# Designing a minibinder for an archaeal thioredoxin

The starting design is a helical minibinder of 91 residues, modelled with its third and fourth helices against thioredoxin from a Candidatus Bathyarchaeota archaeon. All structures and binding outcomes here are computed predictions, not measurements.

Target sequence: MHSEDFMRGILRAIDRYNMYRGKEANARLVFANRSKIIVEFTGPFCYSCGFYDWIDDLRYEFMDELNLDIKIASMDEVKLGVYNVVYTLG

Starting binder sequence: NNEEEKEERLFQLAERIAERFVEEEEEEEEEEEEEEAEEVLAIIENEDDFFLFASLLLNQIQQRAGGKKRKALRIRFLNFAARVSRRFQSQ

Predicted structure:
């Protein structure tokens, strides 16, 4: 997969995610390369339950576009209501 | 040190290109985009450098763009990234 197709696939996954989930947990690409993807999530979501489902939904969108095994490596609240999530690619 | 200087050069270039993307009309920009692609190619040495630049450029565009222009600028970003990537691969 060429570099631009890889980037295009990542952005298509994020666009699809935001179409369905963006009102509750909006995703913005922070950084991507062949080994990791960093996404910022913002929104009025409750994180006592369901938060993992929201970030996991994007993991599935990435796997669908890229045909790679992808894991959630970390998540951190960087500001009130703003989370950075790191996905690692296999 | 050289890696930090390269990252700073890529950041400054991404910032300048993003500002121009948001401010200028597409038809006036084609010659400038060719020159900008050459500037990027003069700095990047490998695919990781390309991904760093692409990530920086996209972030700068998203920070500057109003909601109404985001889709059009996304397409313009992808076209520019493809221009750089394809020329890089031909080296």
């Amino acid at each position: 997969m060429h570099s631009e197709d890889f980037m295009r696939g990542i952005l298509r996954a994020i666009d699809r995610y935001n179409m369905y989930r963006g009102k509750e947990a909006n995703a913005r690409l922070v950084f991507a390369n062949r080994s990791k993807i960093i996404v910022e999530f913002t929104g009025p979501f409750c994180y006592s339950c369901g938060f993992y489902d929201w970030i996991d939904d994007l993991r599935y969108e990435f796997m669908d576009e890229l045909n790679l095994d992808i894991k959630i490596a970390s998540m951190d609240e960087v500001k009130l209501g703003v989370y950075n999530v790191v996905y690692t690619l296999g | 040190n050289n890696e930090e200087e390269k990252e700073e050069r890529l950041f400054q270039l991404a910032e300048r290109i993003a500002e121009r993307f948001v401010e200028e009309e597409e038809e006036e920009e084609e010659e400038e985009e060719e020159e900008e692609a050459e500037e990027v190619l003069a700095i990047i040495e490998n695919e990781d450098d390309f991904f760093l630049f692409a990530s920086l450029l996209l972030n700068q565009i998203q920070q500057r763009a109003g909601g109404k222009k985001r889709k059009a600028l996304r397409i313009r970003f992808l076209n520019f990234a493809a221009r750089v990537s394809r020329r890089f691969q031909s080296q």

Binder helix 3 runs along the target's strand residues Arg28 to Asn33, while helix 4 lies against the target helix bearing Glu4, Met7, Arg8, Leu11 and Asp15. Each round makes substitutions in the parent sequence, the best binder so far, and is judged against it.

## Round 1

Q: The binder's Glu19, Gln63 and Lys69 make no steady contact with the target. What happens with E19R, Q63D and K69L?

A: The trio is predicted to strengthen binding, and the variant becomes the parent sequence. Asp63 forms a salt bridge with the target's Arg28, and loop residue Leu69 packs against its Leu11, while Arg19 stays out of contact. Either the new charge pair or the hydrophobic contact could explain the gain.

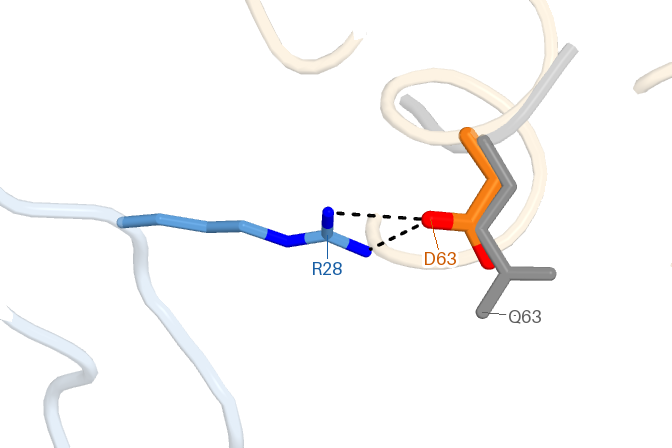
Q63D beside the target's Arg28, with the old side chain gray, the new one orange and target residues blue. Dashes in these pictures mark polar contacts in a single prediction; the text goes by what most predictions agree on, which may be fewer bonds.

## Round 2

Q: Glu47 hydrogen-bonds to the target's Ser3 and pairs with its Arg34, while Asn59 hydrogen-bonds to the backbone of its Val30. How do E47R and N59S fare?

A: They underperform badly in silico and are dropped. Arg47 puts a positive charge beside the target's Arg34, and Ser59 only grazes its Arg28. Trading attraction for repulsion is the likeliest cause, though the lost hydrogen bonds may contribute.

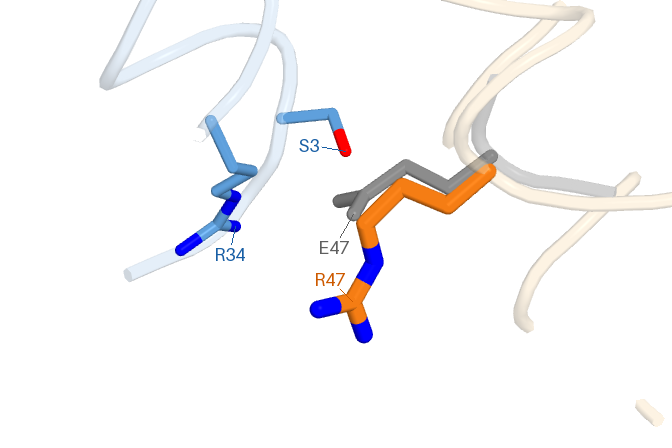
E47R near the target's Ser3 and Arg34.

## Round 3

Q: Ile75 has no steady target contact, and Gln89 hydrogen-bonds to the target's His2 and Ser3. What do I75E and Q89R bring?

A: This variant outperforms in silico and takes over as the parent sequence. Glu75 forms a salt bridge with the target's Arg8, while Arg89 rests against its His2 and pairs with its Glu4. Matching charges at both ends of this stretch of helix 4 probably helps, although the two effects cannot be separated.

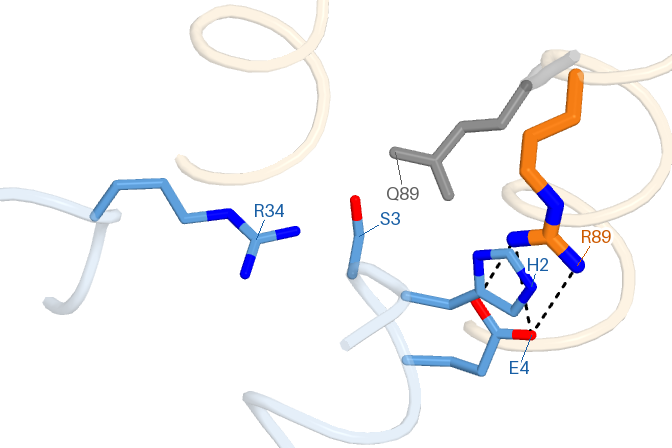
Q89R with the target's His2, Ser3, Glu4 and Arg34.

## Round 4

Q: Phe50 rests on the target's Ser3, while Ser55 and Gln62 hydrogen-bond to its backbone at Ala32 and Leu29, respectively. What follows from F50W, S55K and Q62M?

A: Predicted binding weakens, so the parent sequence stays. Trp50 reaches further, to the target's Glu4 and Met7, but Lys55 and Met62 lose both backbone hydrogen bonds. The extra packing apparently cannot make up for those polar anchors.

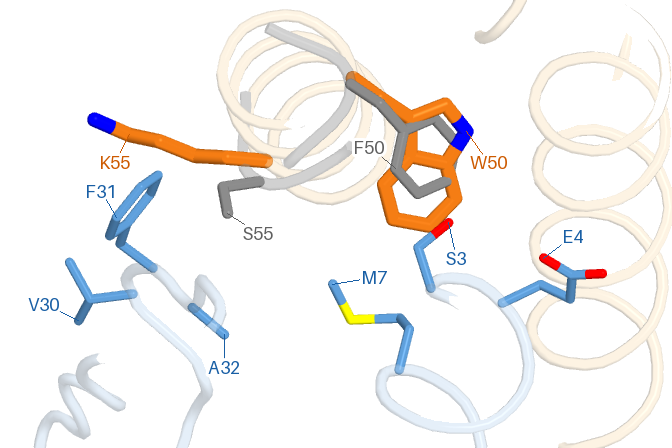
F50W and S55K among the target's Ser3, Glu4, Met7, Val30, Phe31 and Ala32.

## Round 5

Q: Glu25 sits in a loop off the interface, and Arg74 lies against the target's Leu11 while pairing with its Asp15. What is the effect of E25G and R74K?

A: Predicted binding hardly moves, and neither is kept. Gly25 makes no steady contact, and Lys74 preserves both the packing and the salt bridge. Either long, positive side chain seems to serve here.

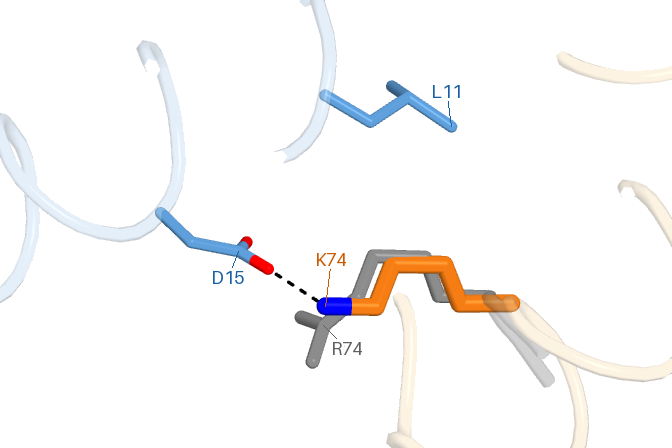
R74K beside the target's Leu11 and Asp15.

## Round 6

Q: Asn59 touches the target's Val30 and makes hydrogen bonds involving the backbone there and at its Arg28, whereas Ile61 has no steady contact. How do N59V and I61L compare?

A: They perform about as well as the parent sequence in silico and are not adopted. Val59 still packs against the target's Val30 without the hydrogen bonds, and Leu61 remains off the interface. Those bonds look dispensable, at least when the packing survives.

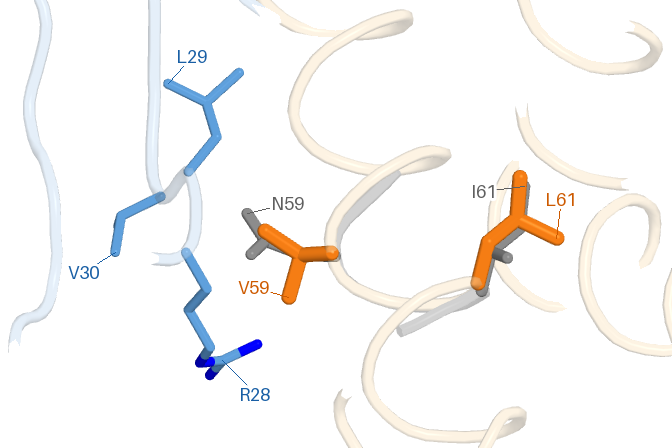
N59V and I61L near the target's Arg28, Leu29 and Val30.

## Round 7

Q: Phe11 and Glu24 of the binder lie off the interface, and Leu52 just brushes the target's Phe31. What comes of F11A, E24N and L52F?

A: The set is predicted to weaken binding and is discarded. Phe52 is as peripheral as the leucine, and the other two gain no contact, though Gln62 loses its hydrogen bond to the target. These contacts explain little; removing the large Phe11 side chain might loosen the binder's own fold.

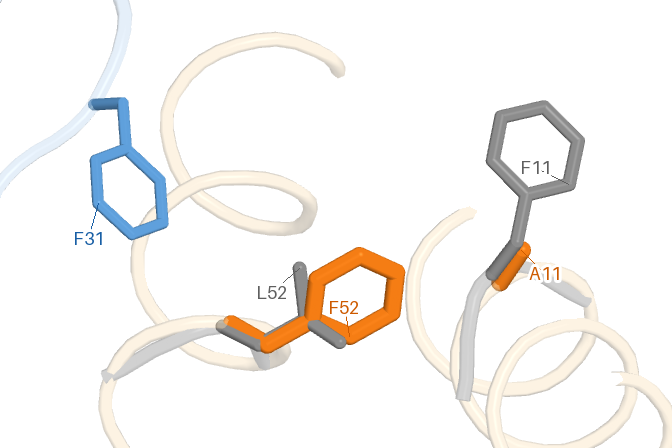
L52F and F11A, with the target's Phe31.

## Round 8

Q: Leu52 skims the target's Phe31, and Leu78 nestles among its Met7, Arg8 and Leu11. What do L52V and L78F do?

A: Predicted binding falls sharply, leaving the parent sequence in place. Val52 remains marginal and Phe78 touches the same residues as before, but the binder's Arg74, Phe77 and Ala82 each lose some packing. The larger ring may wedge helix 4 away, though L52V could share the blame.

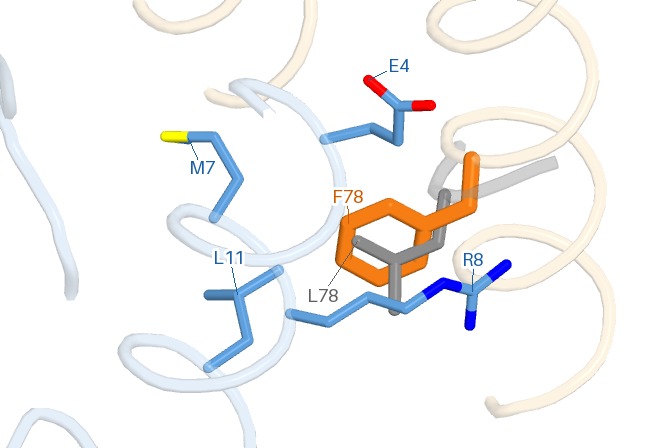
L78F among the target's Glu4, Met7, Arg8 and Leu11.

## Round 9

Q: Phe50 contacts the target's Ser3, Glu75 pairs with its Arg8, and Leu78 packs between its Met7, Arg8 and Leu11. What about F50V, E75L and L78S?

A: The combination underperforms in silico and is set aside. Val50 and Ser78 scarcely reach the target, and Leu75 loses the salt bridge. Thinner packing and the missing charge pair are both plausible causes.

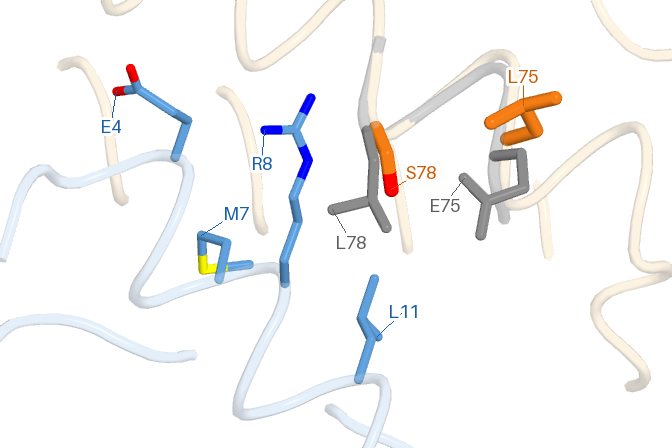
L78S and E75L near the target's Glu4, Met7, Arg8 and Leu11.

## Round 10

Q: Ala82 sits against the target's Glu4, and Arg89 pairs with that glutamate while touching the target's His2. Where do A82H and R89N lead?

A: They lead to weaker predicted binding and are not retained. His82 still touches the target's Glu4, but Asn89 only grazes its His2 and Ser3. Losing the salt bridge probably hurts, and the bulkier histidine may too.

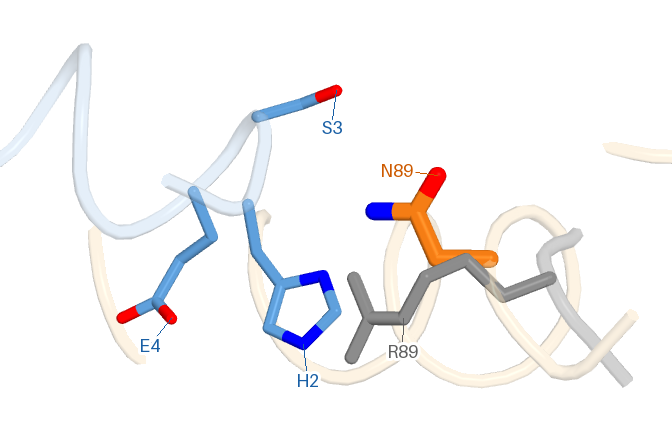
R89N beside the target's His2, Ser3 and Glu4.

## Round 11

Q: Asn79 has no steady target contact, while Ser85 touches and hydrogen-bonds to the target's Glu4. How does the design respond to N79E and S85A?

A: The prediction is essentially unchanged, and the parent sequence stands. Glu79 finds no partner, and Ala85 keeps the packing without the hydrogen bond. The serine's hydroxyl therefore seems to add little.

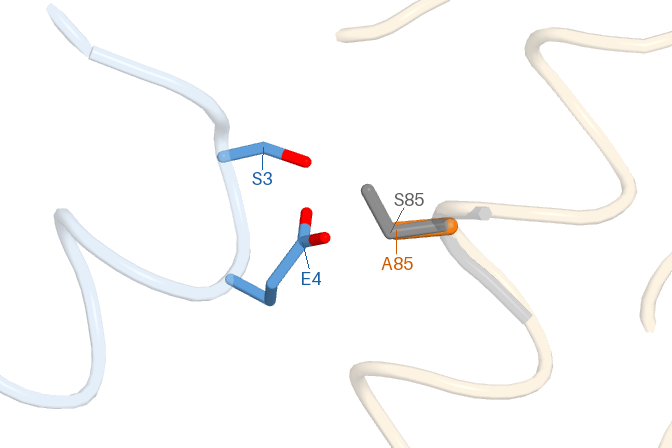
S85A near the target's Ser3 and Glu4.

## Round 12

Q: Leu58 packs against the target's Leu11 and Leu29, and Asn59 hydrogen-bonds along the target strand at Arg28 and Val30. What results from L58M and N59V?

A: The pair is roughly neutral in silico and is not carried forward. Met58 reaches both target leucines, and Val59 again rests on the target's Val30. Methionine, flexible and hydrophobic, appears to fill leucine's role.

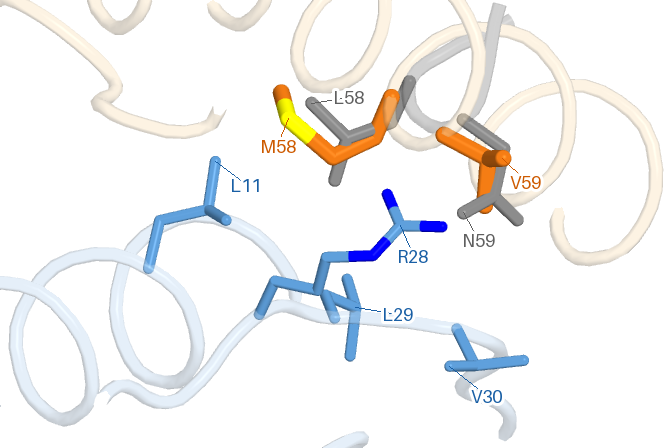
N59V and L58M with the target's Leu11, Arg28, Leu29 and Val30.

## Round 13

Q: Phe21 and Asn79 lack steady target contacts, while Leu58 touches the target's Leu11 and Leu29. How do F21M, L58M and N79E perform together?

A: Predicted binding stays about level, so the parent sequence remains. Met58 keeps both contacts, and Met21 and Glu79 make none. Loop residue Leu69 slips off the target's Leu11 at no evident cost, suggesting that this contact is secondary.

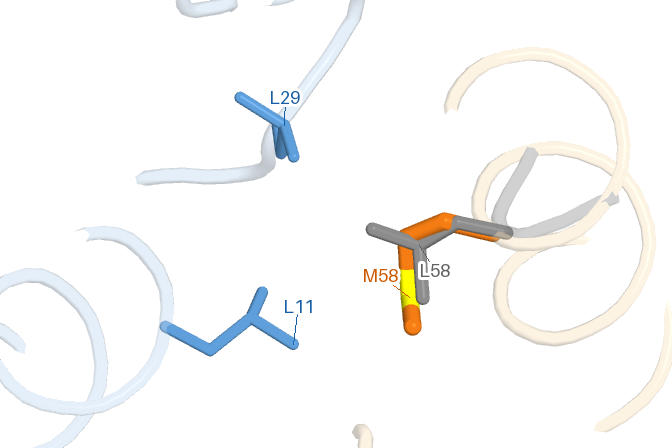
L58M beside the target's Leu11 and Leu29.

## Round 14

Q: Phe51 lies among the target's Ser3, Phe6, Met7, Ala32, Asn33 and Arg34. Leu78 packs on the target helix, and Ser85 hydrogen-bonds to the target's Glu4. What happens with F51M, L78F and S85M?

A: They are predicted to weaken binding greatly and are rejected. Met51 no longer reaches the target's Arg34, Phe78 keeps the leucine's partners, and Met85 touches the target's Glu4 without a hydrogen bond. L78F also featured in the steep drop of round 8, making it a suspect, but losing the ring at 51 may matter as well.

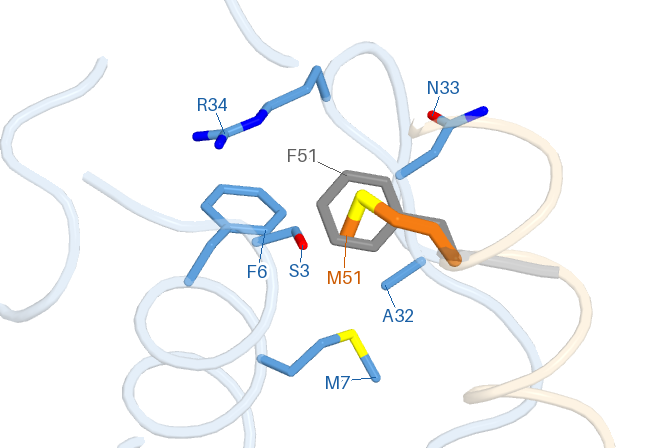
F51M among the target's Ser3, Phe6, Met7, Ala32, Asn33 and Arg34.

## Round 15

Q: Leu58 meets the target's Leu11 and Leu29, and Ser85 hydrogen-bonds to its Glu4. What do L58P and S85D change?

A: This variant underperforms in silico and goes no further. Pro58 loses steady contact, while Asp85 hydrogen-bonds to the target's backbone at Ser3 and Glu4. Proline removes hydrophobic packing and may distort helix 3, and an aspartate near the target's Glu4 could add repulsion.

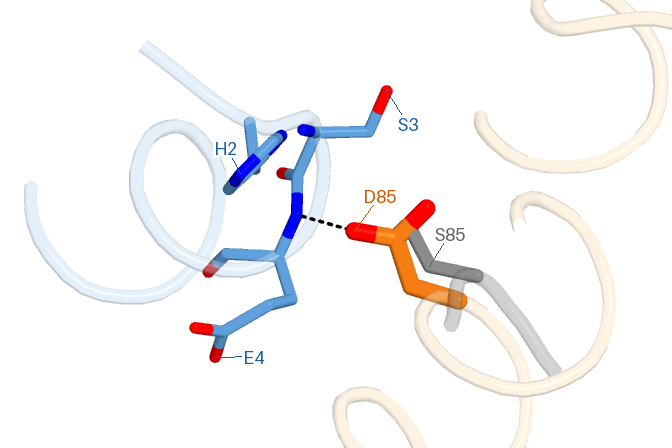
S85D beside the target's His2, Ser3 and Glu4.

## Round 16

Q: Gln62 lies against the target's Arg28 and hydrogen-bonds to the backbone of its Leu29, while Ala82 touches its Glu4. How do Q62Y and A82H fare?

A: Binding is predicted to weaken, and the parent sequence is kept. Tyr62 preserves the hydrogen bond and adds packing on the target's Leu29, and His82 gains a hydrogen bond to its Glu4. Those gains do not explain the decline. Crowding might, since the binder's Ser85 stops packing on that glutamate, as it did with A82H in round 10.

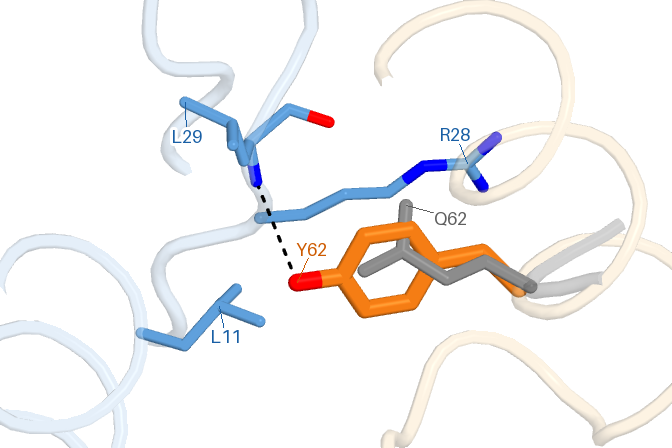
Q62Y near the target's Leu11, Arg28 and Leu29.

## Round 17

Q: Leu52 only brushes the target's Phe31, and Arg74 touches its Leu11 and pairs with its Asp15. What follows from L52E and R74K?

A: There is no clear change in silico, and neither is adopted. Glu52 stays at the margin, and Lys74 again holds the salt bridge and packing. Position 52 seems peripheral enough to accept a charge.

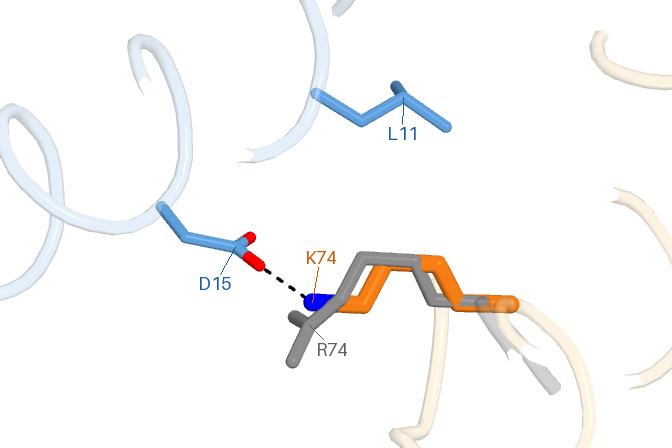
R74K with the target's Leu11 and Asp15.

## The final design

The best design is the one from round 3, carrying E19R, Q63D, K69L, I75E and Q89R. It far outperforms the starting design in silico, and its interface is predicted with confidence.

Final binder sequence: NNEEEKEERLFQLAERIARRFVEEEEEEEEEEEEEEAEEVLAIIENEDDFFLFASLLLNQIQDRAGGKLRKALRERFLNFAARVSRRFRSQ

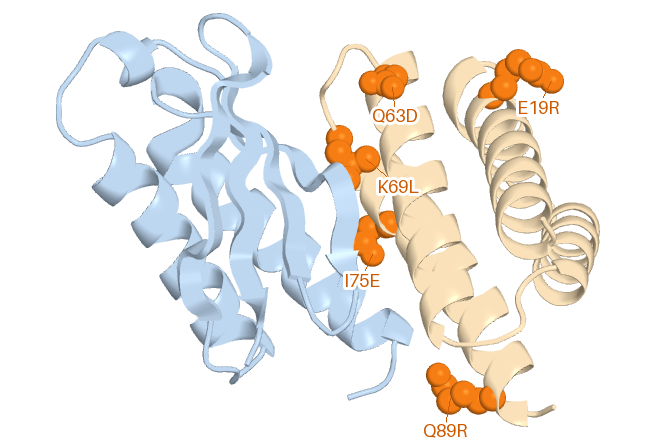
The final complex, with the target pale blue, the binder pale orange and side chains that differ from the start as orange spheres.

## What this target wants

The predictions favor a hydrophobic center, with the binder's Phe51, Leu58, Phe77 and Leu78 covering the target's Phe6, Met7, Leu11 and Leu29. Position 58 accepts leucine or methionine, while 78 appears to suit leucine over larger or smaller residues.

Around that center, they favor complementary charges. Acidic binder residues at 47, 63 and 75 meet the target's Arg34, Arg28 and Arg8. Arginine or lysine at 74 meets its Asp15, and arginines at 86 and 89 meet its Glu4. Ser55 and Gln62 seem worth keeping for their hydrogen bonds to the target's strand, whereas 59 tolerates valine. Small residues look safest at 82 and 85.

The predictions argue against a positive charge at 47, phenylalanine at 78, proline at 58 and histidine at 82. Each was tested only alongside other substitutions, so these warnings remain inferences.